The target is the bacterial transcription termination/antitermination protein NusG.

Target sequence: MAKNWYAITTYSGYETQVKAALEERIKSEKMEDFFGQILIPREKEDESEKGKKKGSRKSFFPGYLFIEMELTEKTWHLVRHTPRVTNFVGGQNPTPVPEKQISSILNQMEEGGFKPKPKVVFEEGDCVRVIEGPFANFTGTVEEVKAERQKLKVLVSIFGRATPVELDYNQVEKTG

Starting nanobody, numbered sequentially along the chain: EVQLVESGGGLVQAGGSLRLSCVASGITSSFEFLAWYRQPPGNERDWVATIYGDGPTYADSVKGRFTVSRDNAKNTLYLQMNSLEPEDTATYYCWDLFEDIWGQGTLVTVSS

Co-folded model of the target and the binder:
């Protein structure tokens, strides 16, 4: 009932070590009842792609952790004095992180995070490139938009011939 | 409907300073989780700095030289860049975490 989410800053790159240290200290000081989850806002990695991963790690909140905790002088002190913790956001008077913001972070962690979630608006006449399927890398022009089903009828140019193909929004990208 | 527009980029000599701005319009959710990223020519987008509340974080390569700040009354995120080096040449983008949107970018070129 009294637990809320709080943000802390850490040394960038040490988020995992700080989480482990926090969990250790919570256990050793027998404060488990005052703490919940500790989140590192980091894109989920595909562990099967060792060697394919470029150094492009999309940690979308480097240097932050989010902690579900009851805020008291003792719990504040435990967290603040964990190695490589810089401070709470808000210092001695941290403001709880709204649940909507936590939910958004969790969703991005699960869904691969960095993918744009813009209002995807296609219009007739837009130029697109197919990025998935048997017509990948061919270009075309949007002939019809079926917005309720998120589908497009695209005239795909194949060796100079226009071929109508029905594609999903996620199978194409706009070209400019 | 939320849009981010970066400005303040340009050509500057090494050792110089620039101040970038990112103005948010059409605010519908949150202006609290904003970040600066940069994309050097021919390279991938790199994280520069993030600010949540009054708690900024910085990449090691810019720590001590760059300062991120926010003016909530103007819905504007700032990046003060000092002691610029040629390696800082990049297109700088701001990013809103909760809306998952990017601005169009502003080019910074640092000449030697």
């Amino acid at each position: 009932m009294a637990k809320n989410w709080y943000a802390i800053t850490t040394y960038s790159g040490y988020e995992t070590q700080v989480k482990a240290a926090l969990e250790e200290r919570i256990k050793s000081e027998k404060m488990e009842d005052f703490f919940g989850q500790i989140l590192i806002p980091r894109e989920k990695e595909d562990e099967s792609e060792k060697g394919k991963k470029k150094g492009s790690r999309k940690s979308f909140f480097p240097g932050y952790l989010f902690i579900e905790m009851e805020l008291t002088e003792k719990t504040w002190h435990l967290v603040r004095h964990t190695p490589r913790v810089t401070n709470f956001v808000g210092g001695q008077n941290p403001t709880p992180v709204p649940e909507k913001q936590i939910s958004s972070i969790l969703n991005q962690m699960e869904e691969g995070g960095f993918k744009p979630k813009p209002k995807v608006v296609f219009e007739e006449g837009d130029c697109v490139r197919v990025i998935e399927g048997p017509f990948a890398n061919f270009t075309g022009t949007v002939e019809e938009v079926k917005a309720e089903r998120q589908k497009l009828k695209v005239l795909v140019s194949i060796f100079g011939r226009a071929t109508p193909v029905e594609l999903d929004y996620n199978q194409v990208e706009k070209t400019g | 409907e939320v849009q981010l527009v970066e400005s303040g980029g340009g050509l500057v000599q090494a050792g110089g300073s620039l101040r970038l701005s990112c103005v948010a319009s059409g605010i519908t959710s949150s202006f609290e989780f904003l970040a600066w990223y940069r994309q050097p020519p021919g390279n991938e987008r790199d994280w520069v700095a993030t600010i949540y509340g009054d708690g900024p974080t910085y990449a090691d390569s810019v720590k001590g030289r760059f300062t991120v700040s926010r003016d909530n009354a103007k819905n504007t995120l700032y990046l003060q860049m000092n002691s610029l080096e040629p390696e800082d040449t990049a297109t700088y983008y701001c990013w809103d975490l909760f809306e998952d949107i990017w601005g169009q970018g502003t080019l910074v070129t640092v000449s030697s």

The binding outcomes below are computational predictions, obtained by scoring interfaces that a model generated; neither the structures nor the outcomes have been measured.

The starting nanobody serves as the first template, and the first design changes one residue in CDR2, T57->F. It ranks lower than the template, so T57 stays. The mutation swaps a small polar side chain for a large aromatic one. The model places neither the template nor this design reliably on the target, so there are no trustworthy contacts to compare, and the reason for the drop stays open.

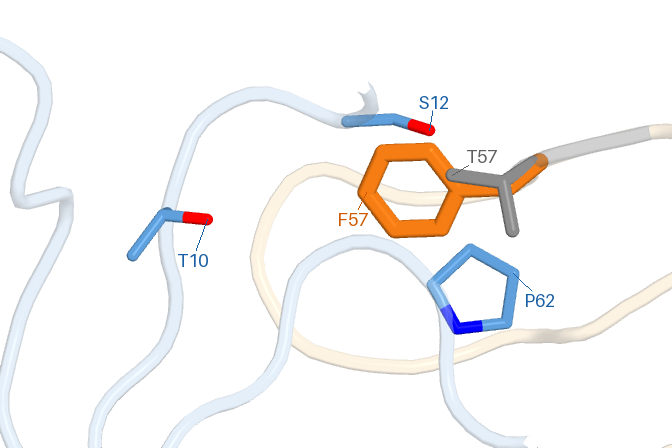
Close-up of T57->F in the binder, with the old side chain in gray, the new one in orange, and the target's T10, S12 and P62 in blue. The close-ups each come from a single predicted structure, whose polar contacts are dashed; the text counts only contacts that most of the models share.

The next design carries L97->I in CDR3. It comes out ahead in the prediction and becomes the template. The two side chains are equally greasy and differ only in where they branch. With I97 the model settles on a reliable pose, in which the isoleucine rests against the target's F61 and its backbone hydrogen-bonds to the target's Q108. A greasy side chain suits an aromatic neighbor, but L97 offers that too. With no dependable pose for the old template, the contacts cannot say why isoleucine does better.

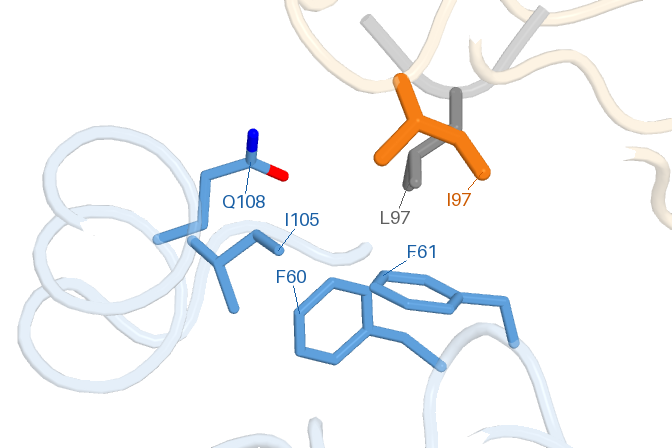
Close-up of L97->I in the binder, with the target's F60, F61, I105 and Q108.

Two mutations now arrive together: G55->S in CDR2 + I97->F in CDR3. This design ranks level with the template, and neither change is carried forward. S55 keeps the backbone hydrogen bond that G55 made to the target's Y64 and adds contact with the target's V89. F97 reaches more of the target than I97 did, touching F60, F61, S104, I105 and Q108, but the backbone hydrogen bond to Q108 is gone. The binder also shifts in the model, and D54 loses its hydrogen bond to the backbone of the target's G90. Gains and losses may be cancelling, but the pair alone cannot show which mutation does what.

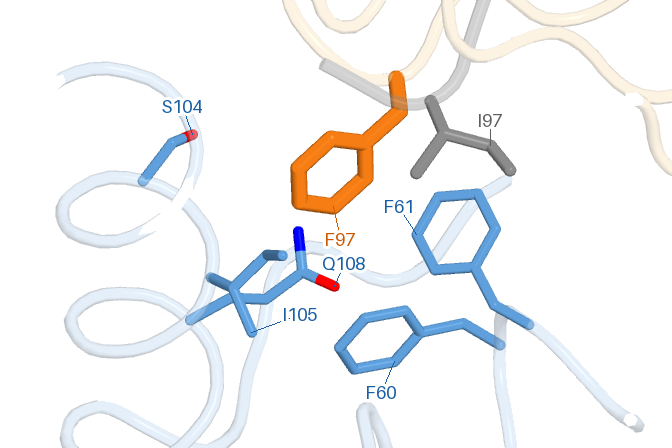
Close-up of I97->F in the binder, with the target's F60, F61, S104, I105 and Q108.

The following design tests G55->S by itself, leaving I97 in place. It ranks higher than the template and replaces it. As before, S55 holds the backbone hydrogen bond to the target's Y64 and touches V89, which G55 did not. That small added contact is a plausible reason for the gain, even though the pose shifts and three hydrogen bonds disappear: those from E32 and Y52 to the target's Q101, and from D54 to G90.

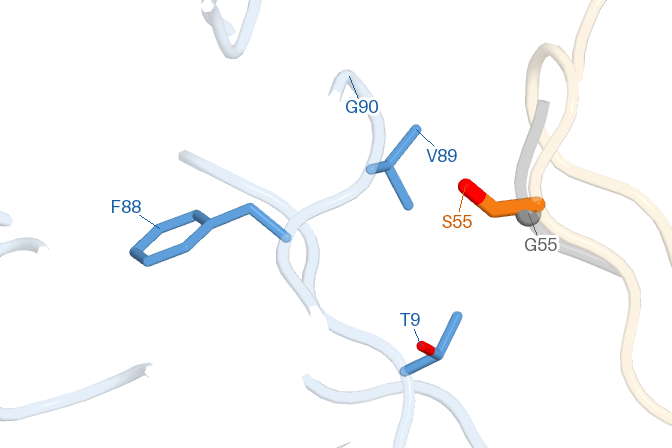
Close-up of G55->S in the binder, with the target's T9, F88, V89 and G90.

Next comes another pair, P56->W in CDR2 + W95->I in CDR3. The design falls far behind in the prediction, and the template is unchanged. In the template, P56 makes only slight contact with the target's Y64, while W95 lies against two aromatic residues of the target, F61 and F114. The model finds no dependable pose for the double mutant. Losing a broad aromatic side chain from an aromatic patch could well hurt, but the new tryptophan at 56 could be just as responsible.

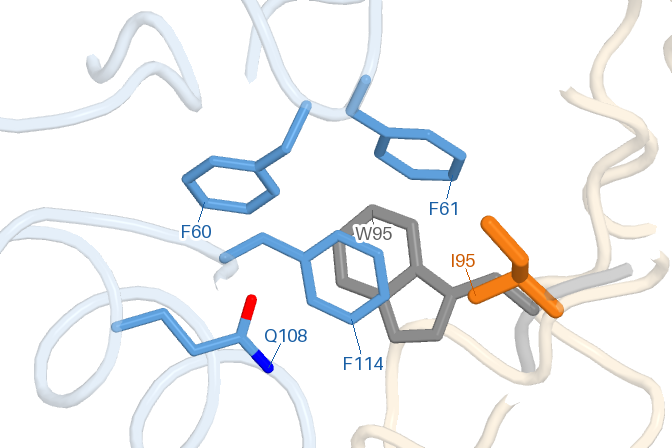
Close-up of W95->I in the binder, with the target's F60, F61, Q108 and F114.

The next design combines T50->S in CDR2 + D100->R in CDR3. It ranks higher, and both mutations enter the template. S50 gives up much of what T50 had: contact with the target's F61 and Y64 becomes slight, and the backbone hydrogen bond to Y64 is lost. At position 100 the change runs the other way. D100 sat near the target's E111, negative facing negative, whereas R100 forms a salt bridge with E111 and also touches Q108, P116 and K117. The reversed charge is the likelier source of the gain, though the two mutations came together and the pose moved.

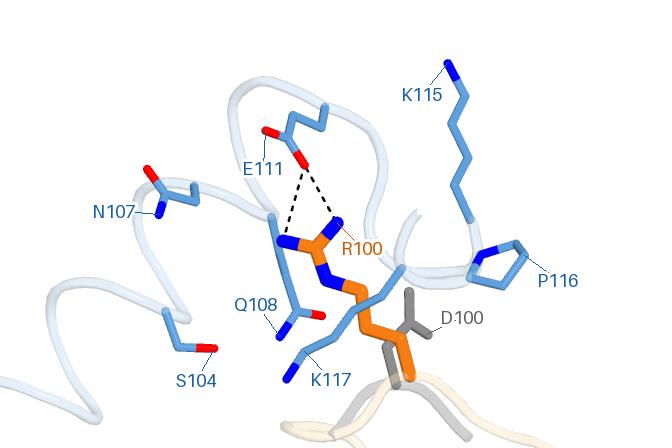
Close-up of D100->R in the binder, with the target's S104, N107, Q108, E111, K115, P116 and K117.

In the next design, F98->N replaces an aromatic CDR3 residue with a small polar one. The prediction puts it ahead, and N98 joins the template. F98 had been lying against the target's Q101, S104 and I105. N98 instead hydrogen-bonds to S104 through its side chain and to K117 through its backbone. Since Q101 and S104 are polar, a side chain able to hydrogen-bond probably suits this spot better than a greasy ring.

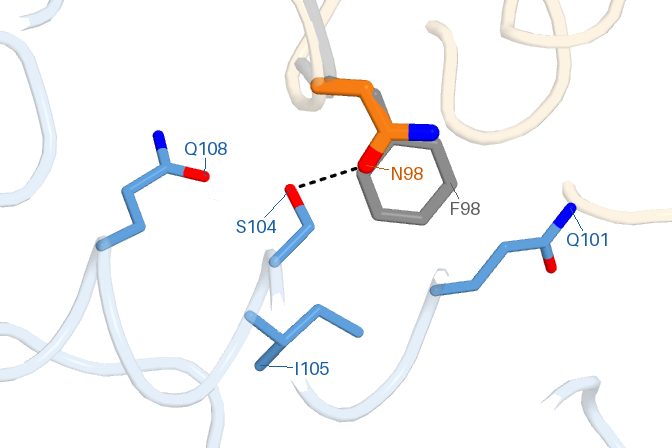
Close-up of F98->N in the binder, with the target's Q101, S104, I105 and Q108.

The design that follows returns position 100 to its original residue, R100->D, with everything else in the template kept. It ranks lower, and R100 stays. The salt bridge to the target's E111 vanishes and two negative charges again sit close together; a new hydrogen bond from D100 to Q108 does not make up for it. Because this mutation stands alone, it supports the idea that arginine contributed to the earlier gain, and charge is the natural explanation.

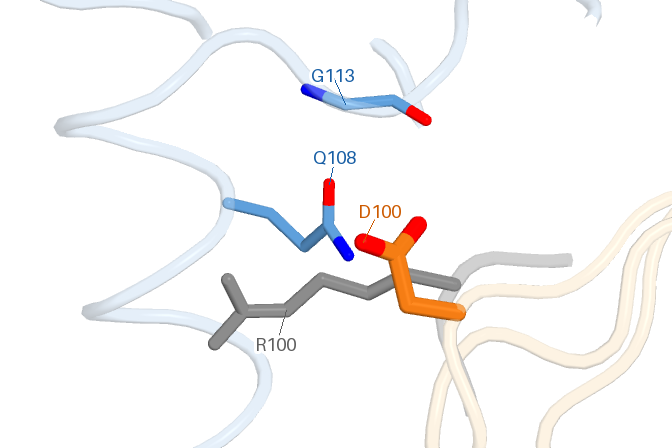
Close-up of R100->D in the binder, with the target's Q108 and G113.

Attention moves to CDR1, where F33->P trades a large aromatic side chain for a compact, rigid one. This design comes out ahead and becomes the template. Direct contact actually shrinks: F33 touched the target's F61, F66, Q101 and I105, and P33 keeps only F61 and Q101. Elsewhere, F31 now meets the target's T95, Y52 meets Q101, and D54 regains its hydrogen bond to the backbone of G90. Perhaps the smaller residue lets its neighbors settle better, but the contacts at position 33 do not by themselves explain the improvement.

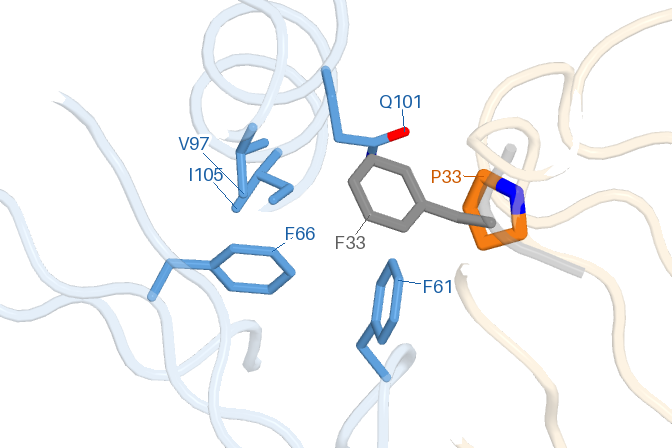
Close-up of F33->P in the binder, with the target's F61, F66, V97, Q101 and I105.

Position 97 is revisited with I97->L. The design ranks lower than the template, so isoleucine is retained. On local contacts this is a surprise: L97 keeps the backbone hydrogen bond to the target's Q108 and touches F60 and Q108 as well as F61. The losses lie elsewhere, including F31 against T95, the D54 hydrogen bond to G90, and the N98 hydrogen bond to Q101. They may matter, but nothing at position 97 itself accounts for the result.

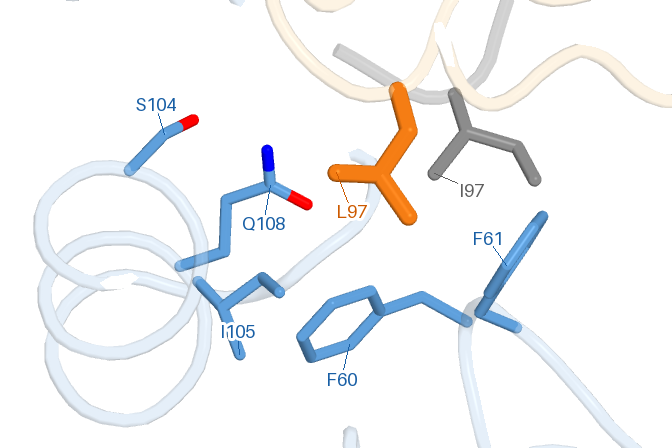
Close-up of I97->L in the binder, with the target's F60, F61, S104, I105 and Q108.

The next design carries I51->F in CDR2. It ranks far lower, and the mutation is discarded. I51 makes only a glancing contact with the target's Y64, so little direct binding is at stake. With phenylalanine there, however, the model loses its reliable pose altogether. The added bulk may disturb the loop or its fit, but without a trustworthy pose that remains a guess.

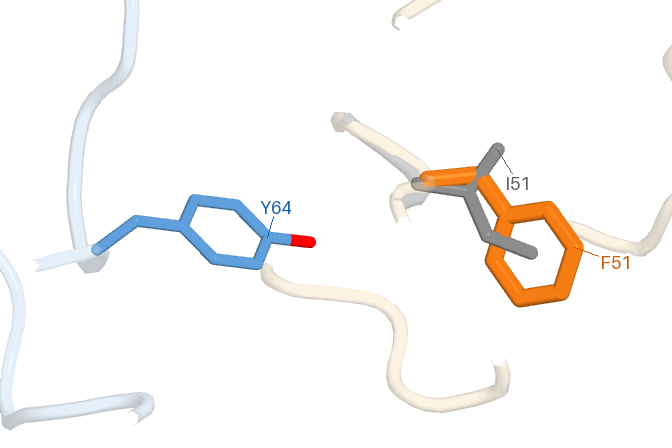
Close-up of I51->F in the binder, with the target's Y64.

Position 100 changes once more, this time through R100->P. The design lands far behind the template, which keeps its arginine. P100 still touches the target's Q108, but it has no charge to pair with E111 and no longer reaches K117. Losing the salt bridge is a reasonable explanation, in line with the aspartate result. The pose also shifts, and N98 loses its hydrogen bonds to Q101 and S104, so the damage is not confined to one residue.

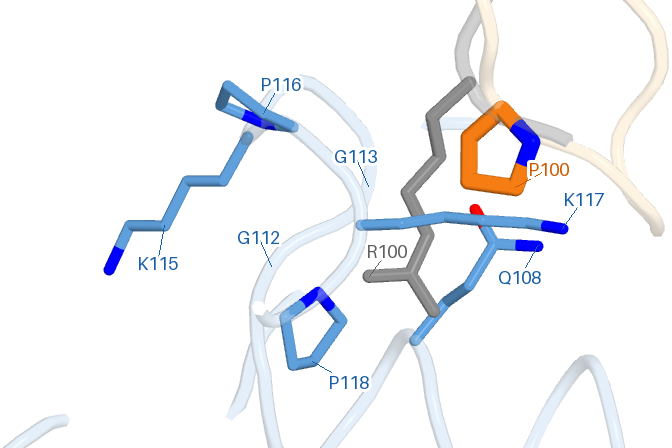
Close-up of R100->P in the binder, with the target's Q108, G112, G113, K115, P116, K117 and P118.

Back in CDR2, the next design makes the mutation T57->I. It ranks far lower, and T57 remains. This time there is a dependable pose to compare. T57 touches the target's T9, G63 and Y64, and its side chain hydrogen-bonds to the backbone of P62. I57 still touches T9 and Y64 but cannot make that hydrogen bond. Its loss probably explains much of the drop; phenylalanine, which fell behind at this position earlier, could not make the bond either.

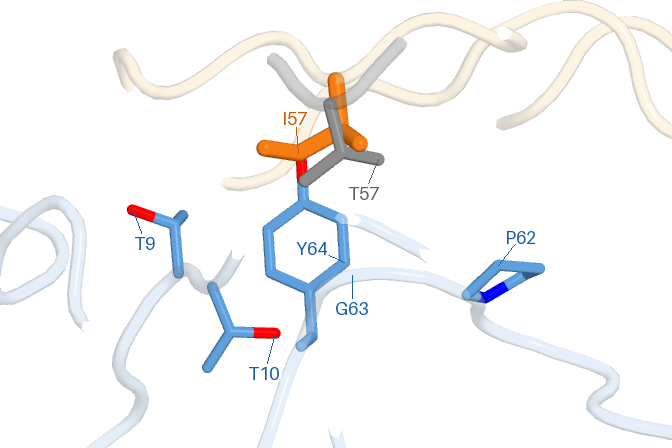
Close-up of T57->I in the binder, with the target's T9, T10, P62, G63 and Y64.

The following design tests E99->Q in CDR3, which keeps the side chain's size but removes its charge. It comes out behind, and E99 is kept. E99 forms a salt bridge with the target's K117; neutral Q99 cannot, and is left with only slight contact. The lost charge pairing is the simplest explanation, although D54 also loses its hydrogen bond to G90.

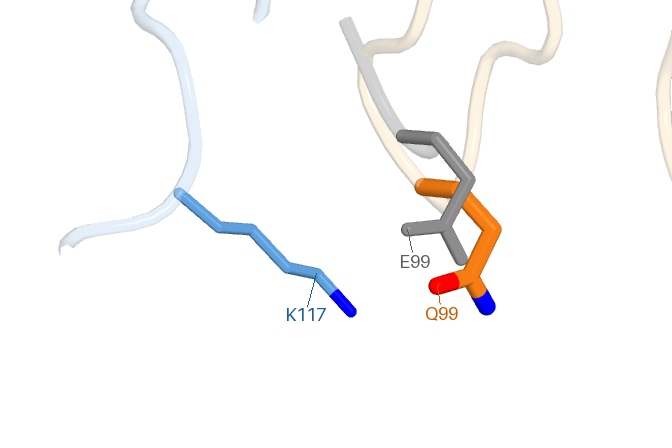
Close-up of E99->Q in the binder, with the target's K117.

Another CDR3 pair follows, W95->S + N98->T. This design ranks far lower, and the template stands. S95 still touches the target's F114, but with a much smaller side chain than W95. T98 is polar like N98, yet it loses the side-chain hydrogen bonds to Q101 and S104, keeping contact with Q101 and gaining a backbone hydrogen bond to S104. The E99 salt bridge to K117 also disappears as the pose shifts. Either mutation could be to blame.

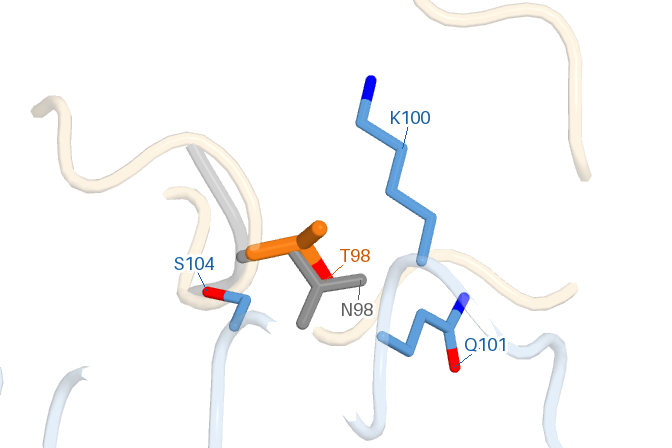
Close-up of N98->T in the binder, with the target's K100, Q101 and S104.

The best design overall is therefore the template that came out of F33->P. It differs from the starting nanobody by F33->P, T50->S, G55->S, L97->I, F98->N and D100->R, and it ranks far higher in the prediction.

Best design: EVQLVESGGGLVQAGGSLRLSCVASGITSSFEPLAWYRQPPGNERDWVASIYGDSPTYADSVKGRFTVSRDNAKNTLYLQMNSLEPEDTATYYCWDINERIWGQGTLVTVSS

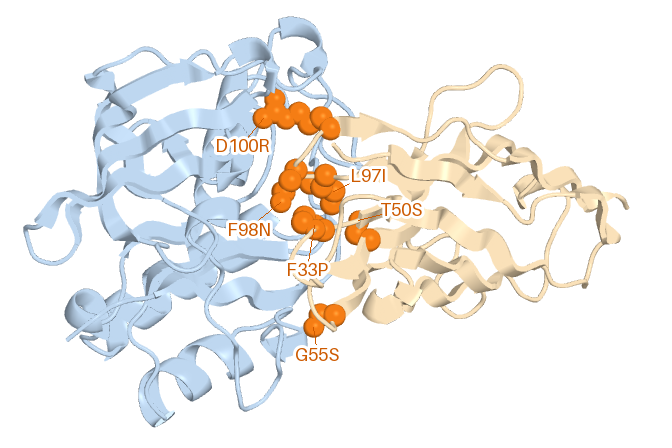
The whole modelled complex of the best design, with the target in pale blue, the binder in pale orange, and the side chains that differ from the start as orange spheres.

Taken together, the predictions favor a binder that meets this face of NusG mainly through CDR2 and CDR3. Near the target's E111, position 100 wants a positive charge: arginine ranks above both aspartate and proline. Beside it, position 99 wants a negative charge to pair with the target's K117. Position 98 favors asparagine, which can hydrogen-bond to Q101 and S104, over phenylalanine; threonine looks poor but was only tried alongside another change. Position 97, next to the target's F61, favors isoleucine over leucine, for reasons the contacts do not reveal, and perhaps over phenylalanine, which was tried only in a pair. W95 is best left alone, since both designs that replaced it fell far behind, though never as a single mutation.

In CDR2, position 57 wants threonine, small and able to hydrogen-bond to the backbone of the target's P62, and not a purely greasy side chain. Position 55 favors serine over glycine, perhaps for its modest contact with V89. I51 should not become phenylalanine, even though it hardly meets the target. In CDR1, compact P33 is favored over phenylalanine. The broader lesson is that matching charge and hydrogen bonds seems to matter here at least as much as adding bulk, and that more contact does not always mean a higher predicted rank.